Student: The target is a bacterial nucleotidyltransferase domain-containing protein: MAADLKTISETIKNYANDVRHVMPVDKVILFGSYAKGTATEQSDIDICFFLQSFLGKRRVDILYELLELTHKYKGVYFEPTVFPTEEIERGNPFVQEILRTGIEL

The starting minibinder is: GEKRLSREEAIELFREIVSKYKKYIKYAKSPEELEELIEDLVDYVYEFLDDYHNPEVHEKMLKELKEVVKEFKRIYREQ

In silico complex, binder last:
């Protein structure tokens, strides 16, 4: 069982909001064990961001920014993933699984 | 300007890239999809090595990338 669900939910929402404040987020999907209800205190928090635009940055630039924003959240380990919104239409099997099984935040 | 990462930051970023693709390969449905994912992983790591790596860990990461590719092929075959 995950730690206090209320506290974890607030932490996840706060991180997603931090990201929304600094890049053009279109959609945020929680996936993996936290979305399935099988998470433990040792589980990573899998969270996927779909961006309207990378604003001319490469995906490694975006990943770096996403990871920098996680450092203030102690006691949890976020594993952020990012795609351009257009990837939703391209049939990427990982993206389709995230959309099928995830919880939109 | 290129960013210089600390040793710890470089390892973190590399590990995150690899972790993503380990998840992605579980959803590959064909050898062609696996090959596309591996090519994309290699390209992504080279983007990182060009701009974000730390020179002290550069060669180690290239060695690890080769082992990661072998592991991904193994995981795919066993699924």
């Amino acid at each position: 069982m995950a730690a206090d669900l209320k506290t974890i939910s607030e932490t996840i929402k706060n991180y997603a909001n931090d990201v929304r404040h600094v890049m053009p987020v279109d959609k945020v999907i929680l996936f993996g064990s936290y979305a399935k209800g099988t998470a433990t205190e040792q589980s990573d928090i899998d969270i996927c961001f779909f961006l309207q635009s990378f604003l001319g940055k490469r995906r490694v630039d975006i990943l770096y920014e996403l990871l920098e924003l996680t450092h203030k959240y102690k006691g949890v380990y976020f594993e952020p993933t990012v795609f351009p919104t257009e990837e939703i239409e391209r049939g990427n099997p990982f993206v389709q699984e995230i959309l099928r099984t995830g919880i939109e935040l | 300007g290129e960013k210089r990462l600390s040793r710890e930051e470089a390892i973190e970023l590399f590990r995150e890239i690899v972790s993503k693709y380990k998840k992605y390969i579980k959803y590959a449905k064909s050898p062609e999809e696996l090959e596309e994912l591996i090519e994309d992983l290699v390209d992504y790591v080279y983007e990182f090595l060009d701009d974000y790596h730390n020179p002290e860990v550069h060669e180690k990461m290239l060695k690890e990338l080769k082992e990661v590719v072998k592991e991904f092929k193994r995981i795919y075959r066993e699924q």

Tutor: All the structures and outcomes we discuss are a model's predictions, plausible but untested by experiment.

Student: What does K73R do?

Tutor: It ranks far worse than the start, and the model cannot place the binder reliably. Lys73, in the binder's third helix, has no steady contact with the target, so the contacts don't explain this.

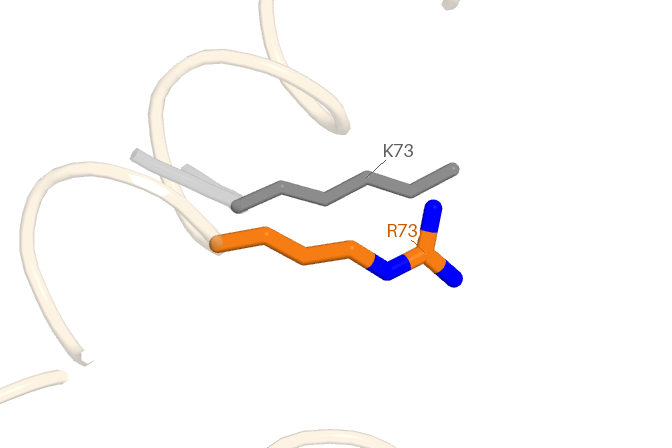
K73R, with the old side chain gray and the new one orange; no target residue, which would be blue, is near enough to draw. Dashes in these pictures mark polar contacts in a single prediction; the text goes by what most predictions agree on, which may be fewer bonds.

Student: And K3E with F48I?

Tutor: This mutant ranks better and becomes the current lead. The binder's loop residue 3 gives up its contact with target Tyr64, which binder Glu9 and Leu13 now meet. In the second helix, Phe48 rests against target Val60, whereas Ile48 only grazes it. Both original contacts seem dispensable, but neither mutation can be credited alone.

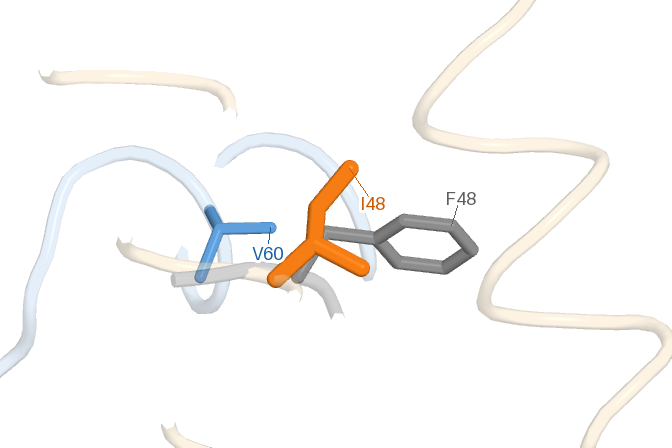
F48I beside target Val60.

Student: What about D40N and D43E, in the second helix?

Tutor: They are expected to reduce affinity sharply, and no reliable complex emerges. Binder Asp40 forms a salt bridge with target Arg59, while Asp43 hardly reaches it. Neutral asparagine cannot keep that charge pairing, a plausible cause, though the mutations aren't separated.

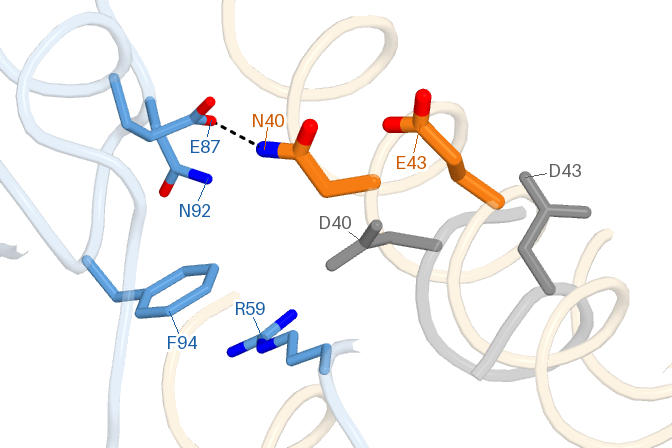
D40N and D43E with target Arg59, Glu87, Asn92 and Phe94.

Student: How does Y44I fare?

Tutor: Far worse than the current lead, with the binder's placement uncertain. Tyr44, in the second helix, lies against target Arg59 and Val60. A short, branched isoleucine probably replaces that broad ring poorly.

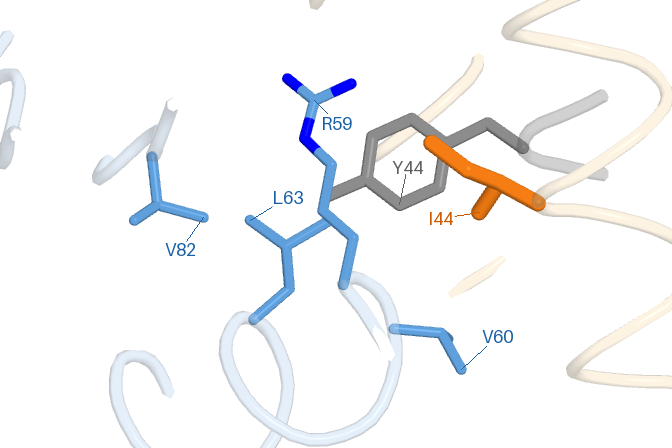
Y44I near target Arg59, Val60 and Leu63.

Student: What happens with E9K and E47K?

Tutor: The mutant ranks much worse and has no dependable docking. Glu9, in the binder's first helix, hydrogen-bonds to target Tyr64. Glu47, in the second, pairs with target Arg59 and hydrogen-bonds to the backbone of Arg59 and Val60. Lysine there would face Arg58 and Arg59 with a like charge, though either mutation could be responsible.

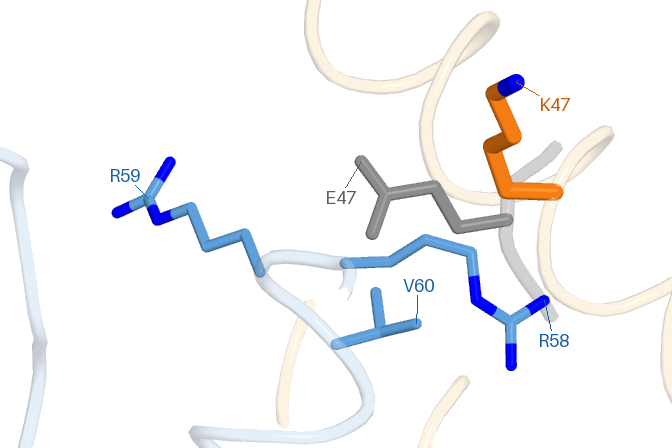
E47K beside target Arg58, Arg59 and Val60.

Student: And E3S with E36I?

Tutor: These are expected to enhance affinity greatly, giving a new lead. Binder position 3 has no steady target contact either way. In the second helix, Glu36 has none, but Ile36 settles against target Arg90, Gly91 and Asn92, and nearby binder Leu37 gains target Pro93. Nonpolar coverage of this patch is a likely explanation, although I36 and Ser3 arrive together, so the credit is shared.

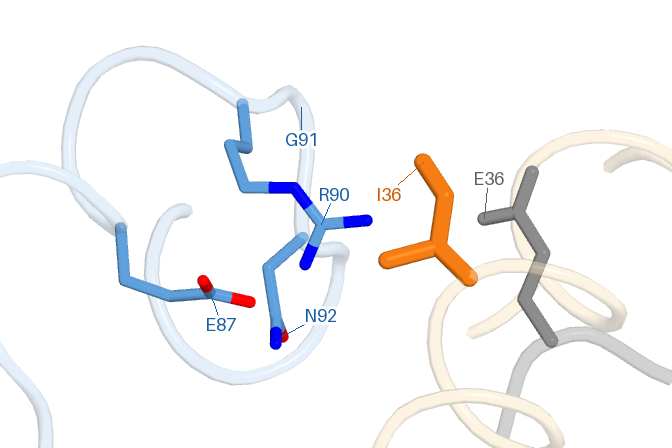
E36I with target Glu87, Arg90, Gly91 and Asn92.

Student: What does K23E do alongside Y44I?

Tutor: The pair ranks far worse than the current lead. Lys23, in the binder's first helix, loses its salt bridge to target Glu79, as one expects when an acid replaces a base. Ile44 still touches target Arg59 but loses Val60. Both losses may contribute.

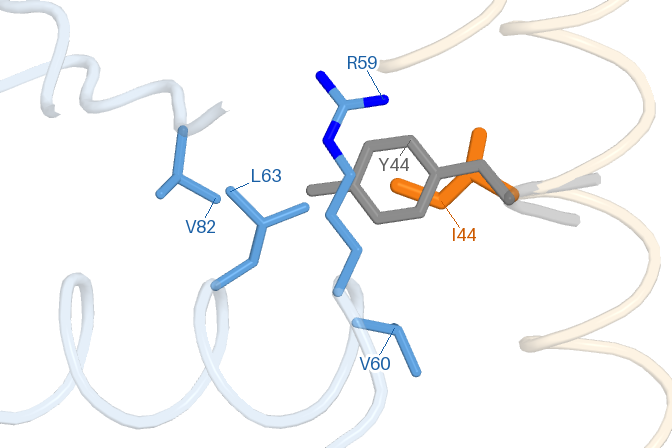
Y44I with target Arg59, Val60 and Leu63.

Student: What about E47Q?

Tutor: It is expected to reduce affinity. Binder Gln47 keeps the hydrogen bonds to target Arg58, Arg59 and Val60, but no longer nestles against the two arginines. Since glutamine is nearly glutamate's shape, I infer that negative charge helps beside this basic stretch.

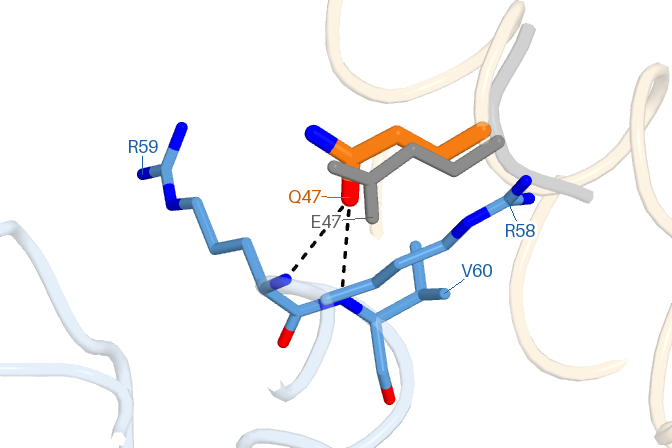
E47Q beside target Arg58, Arg59 and Val60.

Student: And E33A with D51S?

Tutor: This mutant ranks much worse. Both sit in the binder's second helix. Ala33 touches target Pro93 as Glu33 does, although binder Tyr27 and Leu37 lose that proline. Ser51, short and neutral, gives up Asp51's salt bridge with target Arg58. Either end of the helix could account for the drop.

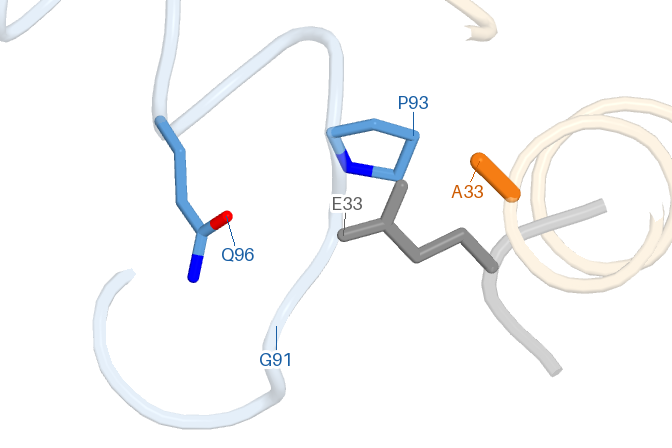
E33A near target Gly91, Pro93 and Gln96.

Student: How about Y27S and E33K?

Tutor: A large drop in affinity is expected, and the model finds no convincing arrangement. Tyr27, in the binder's first helix, covers target Pro93, Phe94 and Glu97, which little serine could hardly do. The charge reversal at binder position 33, beside Pro93, may also matter.

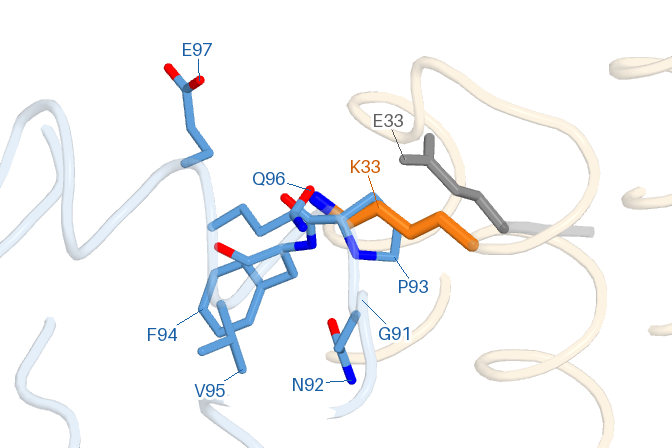
E33K, laid onto the earlier design's pose, with target residues including Pro93, Phe94 and Glu97.

Student: What comes of K20Y with Y44I?

Tutor: It ranks worse than the current lead. Lys20, in the binder's first helix, forms a salt bridge with target Glu79 and hydrogen-bonds to the Pro80 backbone. Tyr20 instead touches target Phe31 and Phe94 and hydrogen-bonds to Asp46 and Glu79, while Ile44 keeps Arg59 and Val60. The lost charge may matter, but Y44I ranks far worse alone on an earlier lead, so we can't blame Tyr20.

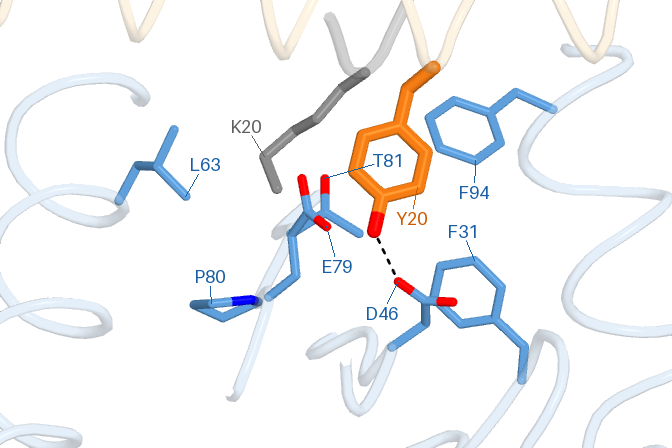
K20Y with target residues including Phe31, Asp46, Glu79 and Phe94.

Student: And K23I with E33V?

Tutor: They rank far worse, leaving the binding geometry unresolved. Isoleucine cannot make binder Lys23's salt bridge to target Glu79, and valine puts a branched side chain where binder Glu33 meets target Pro93. Their effects can't be separated.

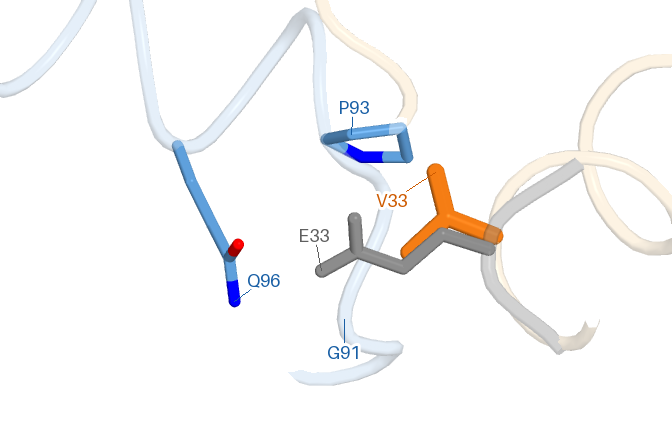
E33V, laid onto the earlier design's pose, near target Gly91, Pro93 and Gln96.

Student: What does I36P do?

Tutor: It is expected to reduce affinity severely, with no trustworthy placement. Binder Ile36 lies against target Arg90, Gly91 and Asn92. Proline lacks the backbone hydrogen a helix needs, so it may distort the second helix as well as cover that patch poorly.

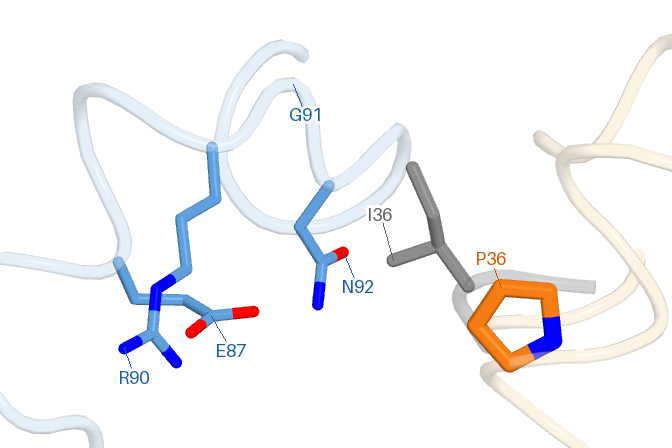
I36P with target Glu87, Arg90, Gly91 and Asn92.

Student: And Y27M?

Tutor: That ranks much worse. Binder Met27 keeps target Phe94 and Glu97 but loses Pro93, and binder Lys20 loses its salt bridge to target Glu79. Aromatic rings stack well on proline, which a flexible methionine probably cannot imitate.

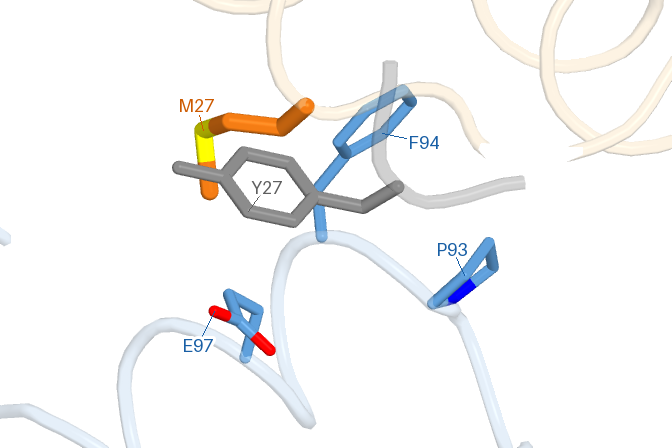
Y27M beside target Pro93, Phe94 and Glu97.

Student: What about R4L with I36F?

Tutor: The mutant falls far below the current lead in rank. Leu4 takes the binder's loop arginine away from like-charged target Arg58 and makes no steady contact itself. Binder Phe36 touches target Arg90, Gly91 and Asn92, just like isoleucine. The ring might be too bulky, but the contacts don't explain the drop.

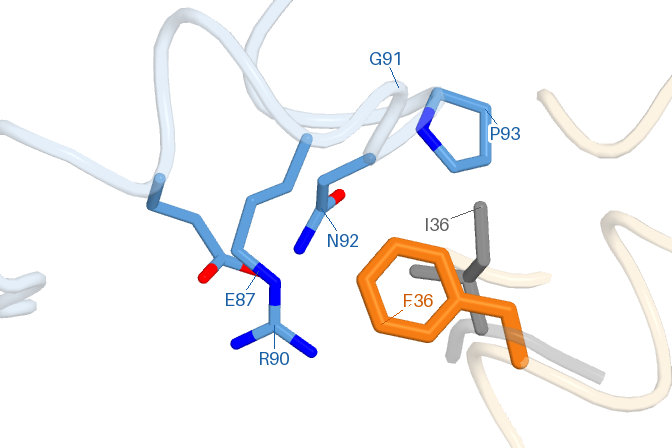
I36F near target Arg90, Gly91, Asn92 and Pro93.

Student: How does E16K fare?

Tutor: It is expected to enhance affinity and becomes the current lead. Glu16, in the binder's first helix, sits near like-charged target Glu79, while Lys16 only brushes it. Binder Lys20 also gains a salt bridge with target Asp46. The benefit probably comes from relieving repulsion rather than from a bond made by Lys16 itself.

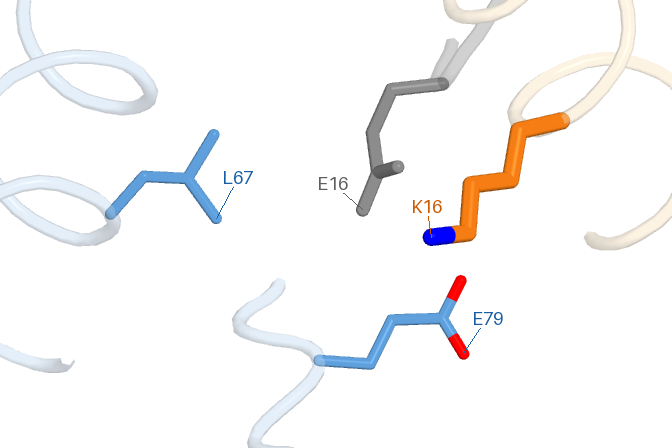
E16K near target Leu67 and Glu79.

Student: Which design is best overall?

Tutor: That one, which ranks far better than the start and has a confidently predicted interface. It carries K3S, E16K, E36I and F48I: GESRLSREEAIELFRKIVSKYKKYIKYAKSPEELEILIEDLVDYVYEILDDYHNPEVHEKMLKELKEVVKEFKRIYREQ

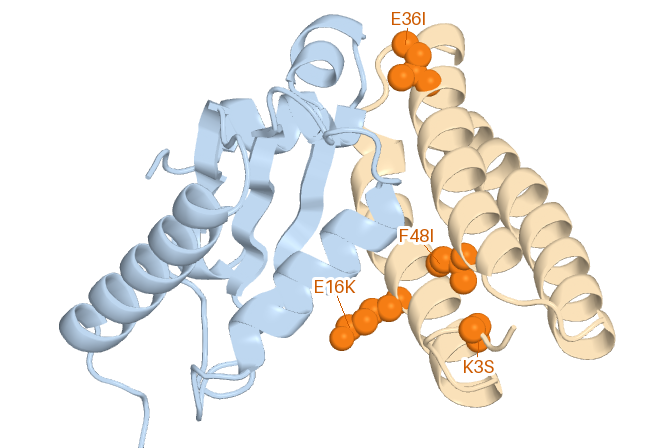
The final complex, target pale blue and binder pale orange, with side chains that differ from the start as orange spheres.

Student: So what does this target want from a binder?

Tutor: The predictions favor matching its charges. Facing target Arg58 and Arg59, they favor acids at binder positions 40, 47 and 51, with the clearest evidence at 47. Near target Asp46 and Glu79, they favor lysine at 16 and, less certainly, at 20 and 23.

They also favor nonpolar coverage: Tyr44 against target Arg59, Tyr27 by the Pro93 to Glu97 stretch, and Ile36 on Arg90 through Asn92. They disfavor swapping those tyrosines for nonaromatic side chains, putting proline at 36, or placing an acid next to target Glu79. Every mutant that alters binder Glu33 also ranks far worse, but always with another mutation, so keeping it is only a precaution.